A glutamine on a loop, just past a short stretch of strand, is the landmark of this site on the UPF0235 protein M2A_0704 from Tepidicaulis. The starting binder, an 88-residue helical miniprotein, reaches it with helix 1 and lays helix 3 alongside. All structures and binding outcomes here come from computation, not experiment.

Target sequence: MSGGPEKAGEKGAGLRSHPEGLALTLKVVPGAKASRIDGWEEDADGSPLLRLRVSAAPEKGKANGAVLKLLAKSLGLPAGRLRVLSGQTGRTKVVLIEDAQRQEGGALTARLEAAARKK

Starting binder: DDDEIDEELENIERMIEAIEKRNGGLSEKVDKKLELARQYLDRIKARRAAAKAAGEDSEEEEEELDEMIVRLILMLLDFYDEIEAEQT

Here is the predicted structure of the unmutated complex.
């Protein structure tokens, strides 16, 4: 239950450098009652995933817009700064935060963690 | 459908090019890793084309392609981390 920044600051930190910004890997649960960020978890290889849920229907591709809106709100960024790089039809998605610089990663991570604590 | 996969493949191609340009021939290790990434990309494209030609465009096949694409982009993120670490 310790989801501190140091855990995310190791290899496989949640926000990864990308040539066009910072990338984030998500695990998406569709069809929820309400949209929210659940928090960080790891896949079988130890790679960090941000788990989130959205109220959009589970149909292929329908969750993408809801996911981007939830992330934009949580990060305090315009939705146009976000783009799905891969996984558009699946539940594991990689999202790009366009033009985000590496030094912004700590602040953006903190915003996601704060959103996950908000209940 | 096809537009979504096309976009994802374009994202991969753009990322490979950006990493290659950033490396600028400085690291043979990175160049060799980029070649492996291009081979993996070619496998994704070939699998997609073969499934289409055989009329085997199932939802299961789309999920397999999607998983391959996610795996490839995660590999590229690892490569980029290595370049950033060396240049800092």
């Amino acid at each position: 239950m310790s989801g501190g920044p140091e855990k995310a600051g190791e290899k496989g930190a949640g926000l990864r450098s990308h040539p066009e910004g910072l990338a984030l890997t998500l695990k998406v649960v569709p069809g929820a009652k309400a949209s929210r960020i659940d928090g960080w978890e790891e896949d079988a290889d130890g790679s960090p995933l941000l788990r989130l849920r959205v109220s959009a229907a589970p149909e292929k591709g329908k969750a993408n817009g809801a996911v981007l809106k939830l992330l934009a709100k949580s990060l305090g960024l315009p939705a146009g700064r976000l783009r799905v790089l891969s996984g558009q039809t699946g539940r594991t998605k990689v999202v790009l935060i366009e033009d985000a610089q590496r030094q912004e990663g700590g602040a953006l991570t903190a915003r996601l963690e704060a959103a996950a604590r908000k209940k | 459908d096809d537009d979504e996969i096309d976009e994802e493949l374009e994202n991969i191609e753009r990322m490979i090019e950006a990493i290659e340009k950033r490396n600028g021939g400085l690291s043979e290790k990175v160049d060799k890793k980029l070649e492996l990434a291009r081979q993996y990309l070619d496998r994704i494209k070939a699998r997609r084309a073969a499934a289409k030609a055989a009329g085997e465009d199932s939802e299961e096949e789309e999920e397999e392609l999607d998983e391959m694409i996610v795996r490839l982009i995660l590999m590229l993120l690892d490569f980029y981390d290595e370049i950033e670490a060396e240049q800092t």

Trial 1 combines D66H and Y80Q, and the predicted outcome is a large loss of binding. Both sit on helix 3. The binder's Asp66 rests on the target's Gly87 and hydrogen bonds to the Gly90 backbone, while histidine only grazes Ser86 and Thr89. The binder's Tyr80 covers the target's Ser17, His18 and Pro19, but glutamine misses His18. Either mutation could be responsible.

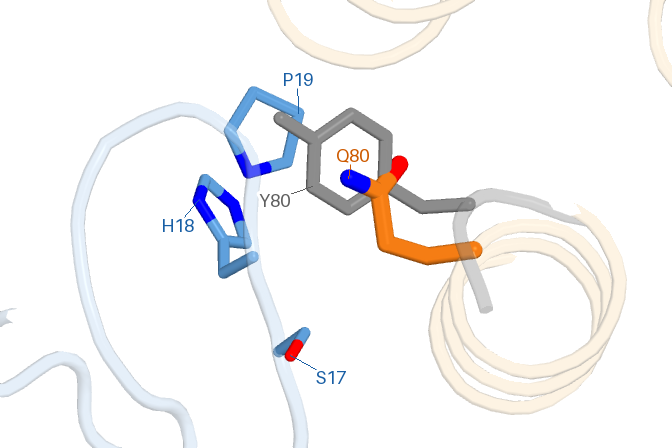
Y80Q beside the target's Ser17, His18 and Pro19, with the old side chain gray, the new one orange and target residues blue. These views use one predicted model apiece and draw its polar contacts as dashes; the description keeps to bonds found in a majority of the models.

With E8D and L77H in trial 2, predicted binding goes down sharply. The binder's Glu8, on helix 1, hydrogen bonds to the target's backbone at Gly87 and Gln88, and its Leu77, on helix 3, nestles against the target's Arg16, His18 and Ala23. The mutant cannot be placed reliably, so its contacts are unknown. Aspartate may be too short, or histidine too polar.

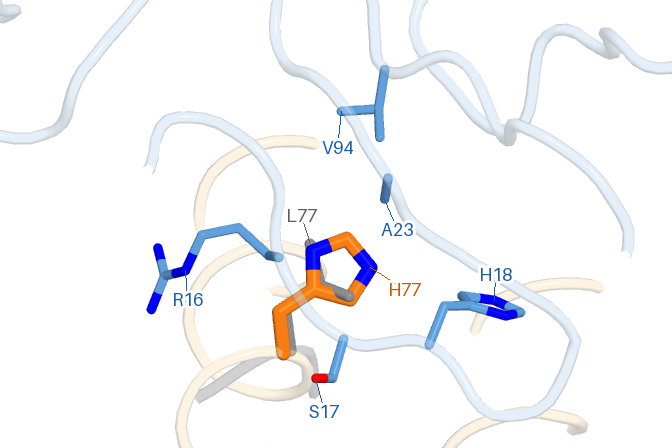
L77H with the target's Arg16, Ser17, His18, Ala23 and Val94.

The sequence containing E84L, in trial 3, is predicted to bind more tightly. Near the end of helix 3, the binder's Glu84 gives up a salt bridge with the target's Arg102, and leucine only brushes Ser17 and Arg102. The contacts don't explain the gain, though leucine does suit a helix. E84L is carried forward into the best design so far.

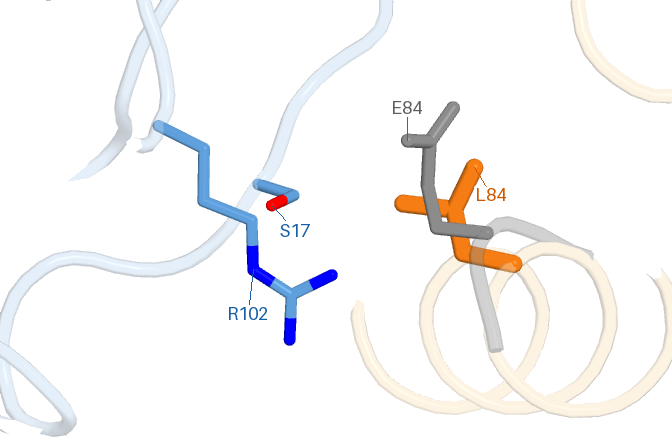
E84L near the target's Ser17 and Arg102.

Placed in that design, E62I leaves predicted binding about where it was in trial 4. The binder's Glu62, on helix 3, pairs with the target's Lys60, whereas isoleucine leans on Thr89. The new packing may offset the lost salt bridge, or neither may matter much. Glu62 stays.

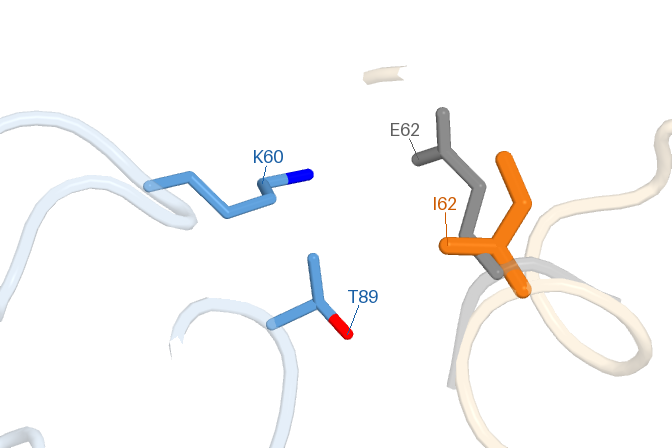
E62I with the target's Lys60 and Thr89.

The computed outcome of trial 5, L74M with D81M on helix 3, is a loss of binding. Methionine at 74 meets the target's Thr25 more fully than leucine does. Methionine at 81 lies against the target's Ser17 but cannot keep aspartate's salt bridge to Arg16. That lost charge pair is a plausible cost, although the mutations are not tested separately.

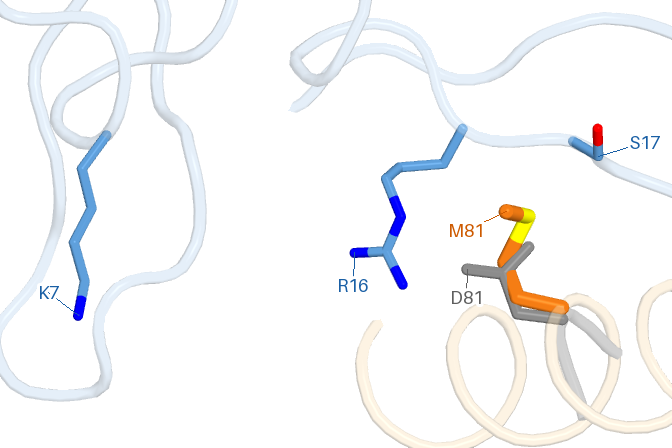
D81M with the target's Lys7, Arg16 and Ser17.

Trial 6 makes E4D and E8Q on helix 1, and modelled binding goes down. The binder's Glu4 lies against the target's Gln88 and bonds to it through the backbone, while aspartate hardly reaches it. Glutamine at 8 keeps contact with the target's Ser86 but loses the hydrogen bonds to Gly87 and Gln88. A carboxylate is probably the better acceptor for this loop's backbone NH groups.

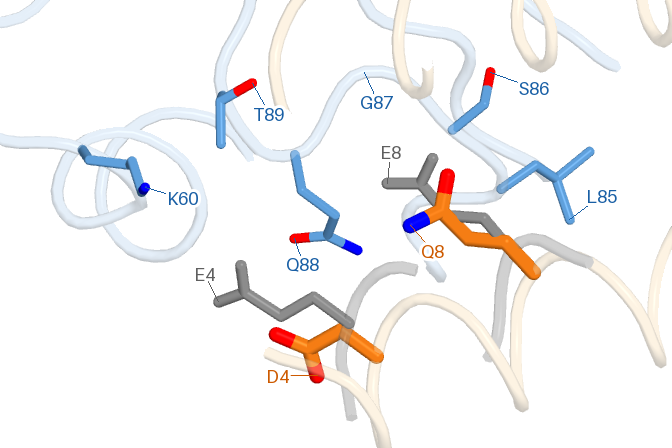
E4D and E8Q beside the target's Leu85 to Thr89, with Lys60.

In trial 7, the sequence containing M15D is predicted to bind far more loosely. The binder's Met15, on helix 1, covers the target's His18 and Pro19, and aspartate finds no lasting partner. The binder's Asn11 also loses its hydrogen bond to the target's Arg83. A short, charged side chain seems a poor substitute for one that can spread over two rings.

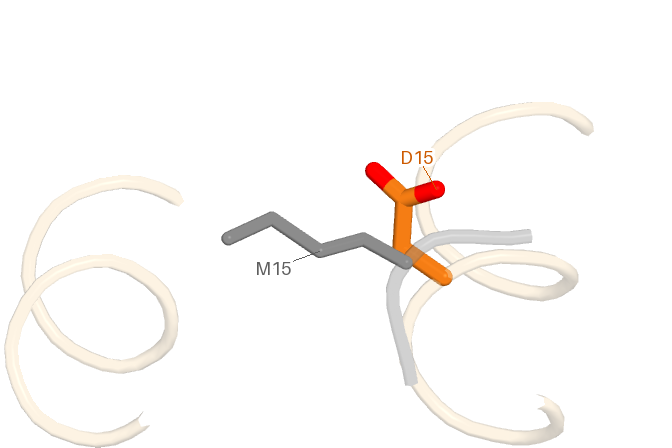
M15D, with the old binder laid onto the new pose and no target residue near enough to draw.

I69L, in trial 8, leaves computed binding essentially unchanged. On helix 3, the binder's Ile69 sits against the target's Ser86, and leucine makes only glancing contact. Close packing here appears dispensable, and the mutation is not kept.

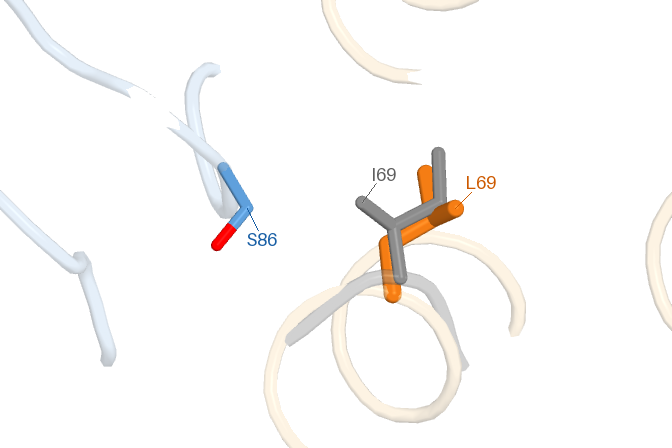
I69L next to the target's Ser86.

The predicted outcome of E62K in trial 9 is no real change in binding. Like isoleucine, the binder's new lysine trades the salt bridge with the target's Lys60 for contact with Thr89. Since acidic, hydrophobic and basic side chains fare alike, that bridge probably contributes little. Glu62 again stays.

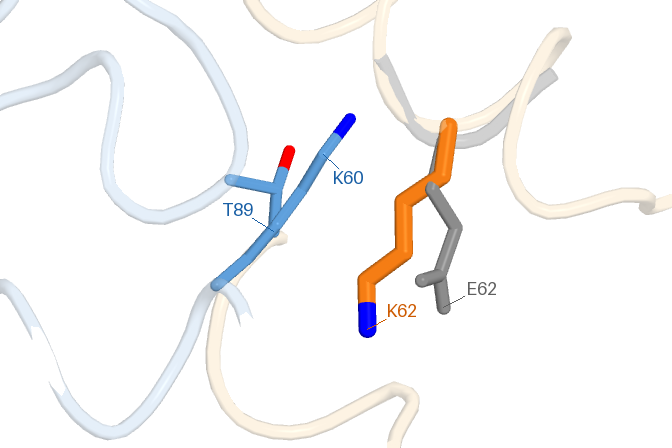
E62K with the target's Lys60 and Thr89.

With N11V and I73N in trial 10, predicted binding falls. The binder's Asn11 hydrogen bonds to the target's Arg83 and the Leu85 backbone, while valine can only rest against Leu85. On helix 3, asparagine at 73 gains a hydrogen bond to the target's Ser86 but gives up isoleucine's contact with Val94. Either loss could account for the drop.

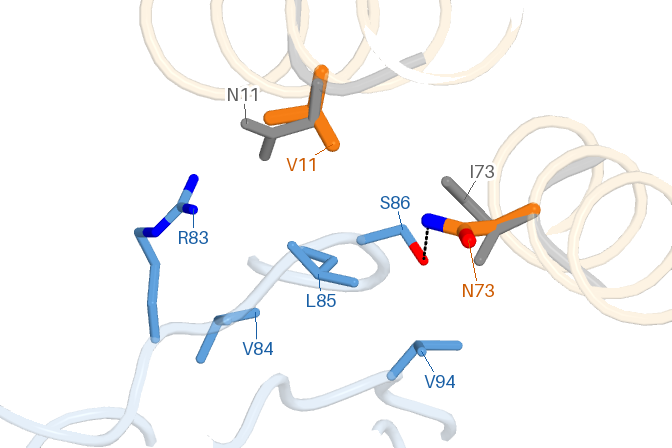
N11V and I73N with the target's Arg83 to Ser86 and Val94.

The sequence containing E8L and D81E, in trial 11, is expected to bind more loosely. Leucine at 8 cannot hydrogen bond to the target's loop and merely skims Val84 to Ser86 and Gln88. Glutamate at 81 preserves the salt bridge to the target's Arg16 and adds a bond to the Ser17 backbone. That makes E8L the likelier culprit, though it is not isolated.

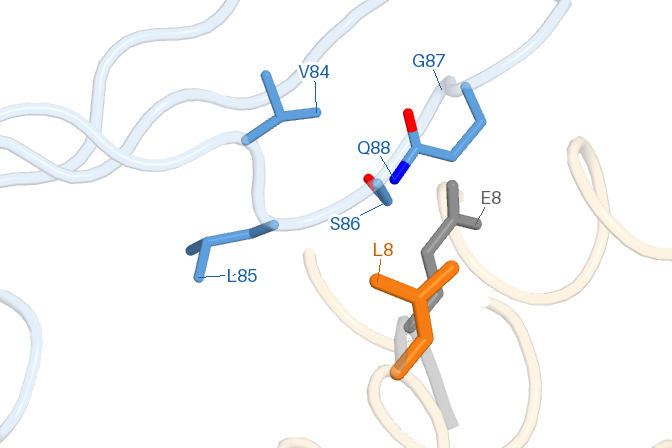
E8L along the target's Val84 to Gln88.

R14K and L74Y, placed together in trial 12, shift predicted binding unfavorably. The binder's Arg14, on helix 1, forms a salt bridge with the target's Glu20 despite the like charge of Arg83 nearby, whereas lysine holds no stable contact. Tyrosine at 74 meets the target's Thr25 and hydrogen bonds to it, but the binder's Val70 moves from Ser86 to Val94. The lost bridge or the added bulk could be at fault.

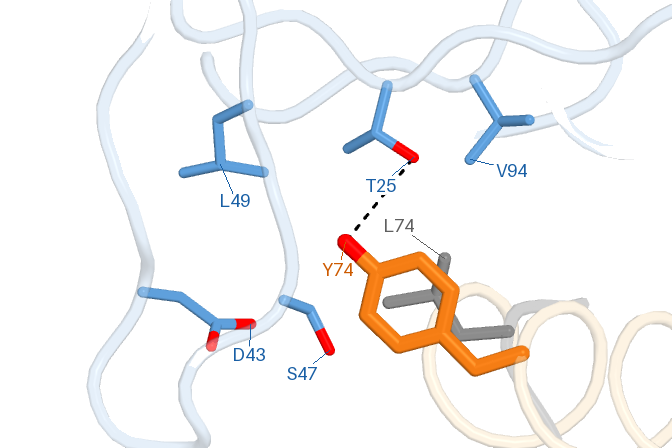
L74Y with the target's Thr25, Asp43, Ser47, Leu49 and Val94.

Trial 13 tests E4D alone, and the computed outcome is no real change in binding. The binder's Asp4 still lies against the target's Gln88, without the backbone hydrogen bond. This points to E8Q, or the combination, as the trouble in trial 6. Glu4 is retained.

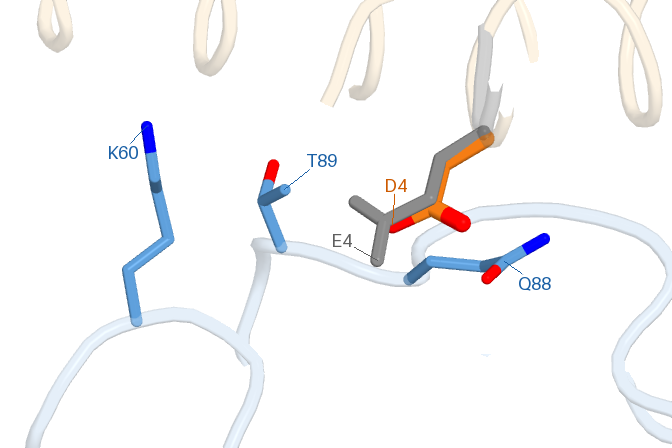
E4D with the target's Lys60, Gln88 and Thr89.

With S27N and I73T in trial 14, predicted binding goes up. Binder position 27 lies in a loop and has no persistent target contact before or after. Threonine at 73 hydrogen bonds to the target's Ser86 while still touching Val94, combining what asparagine and isoleucine each offered. Its hydroxyl and methyl plausibly suit this mixed surface, though a contribution from S27N cannot be excluded. Both mutations join the best design so far.

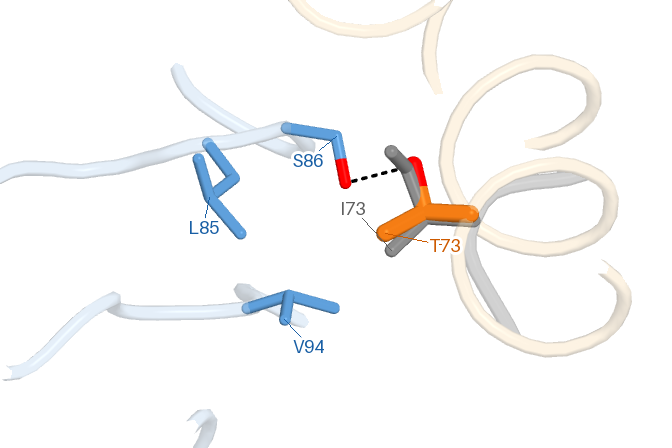
I73T with the target's Leu85, Ser86 and Val94.

In trial 15, the sequence containing E59D and D78Q is predicted to bind about as tightly as that design. On helix 3, either acid at 59 only just reaches the target's Lys60. Glutamine at 78 turns the salt bridge with the target's Arg16 into a hydrogen bond, which may suffice because the binder's Asp81 supplies a charge nearby. Neither mutation is kept.

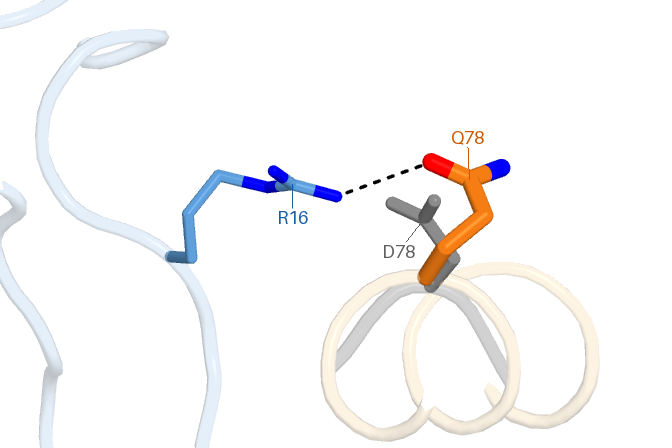
D78Q with the target's Arg16.

Trial 16 places M15D in the updated design, and it shifts predicted binding unfavorably, though less severely than in trial 7. Contact with the target's His18 and Pro19 again disappears, and the binder's Asn11 loses its bonds to Arg83 and Leu85. Met15 may therefore help seat helix 1 as well as cover its own patch.

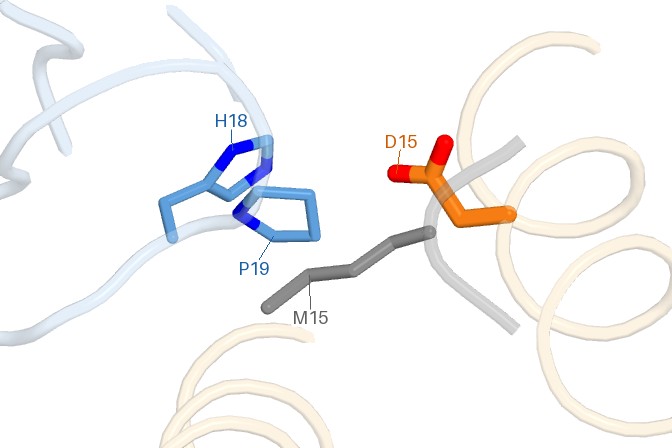
M15D with the target's His18 and Pro19.

The overall best design carries S27N, I73T and E84L. It is predicted to bind better than the start, with a confidently modelled interface.

Final binder: DDDEIDEELENIERMIEAIEKRNGGLNEKVDKKLELARQYLDRIKARRAAAKAAGEDSEEEEEELDEMIVRLTLMLLDFYDEILAEQT

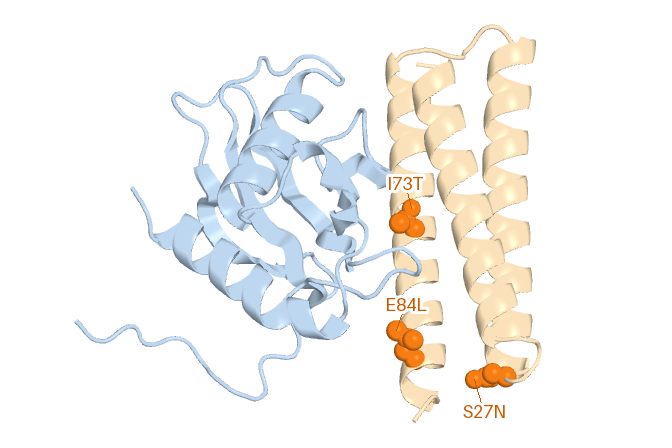
The final complex, with the target pale blue, the binder pale orange and the side chains that differ from the start as orange spheres.

For this target, the predictions most clearly favor a long hydrophobic side chain at binder position 15, over the target's His18 and Pro19. They also favor glutamate at 8 for the Gly87 and Gln88 backbone, as every design replacing it fares worse, albeit always with a second mutation. Leucine is preferred to glutamate at 84, and threonine at 73, tested alongside Asn27, appears to fit between the target's Ser86 and Val94.

On evidence from paired mutations only, the predictions favor keeping the binder's Asn11 and Asp66 for backbone hydrogen bonds, Leu77 and Tyr80 for packing around the target's His18, Arg14 opposite Glu20, and an acid at 81 opposite Arg16. Binder positions 4, 59, 62, 69 and 78 tolerate the substitutions tried. Avoid aspartate at 15, be wary of larger residues at 74, and don't assume that every salt bridge improves predicted binding.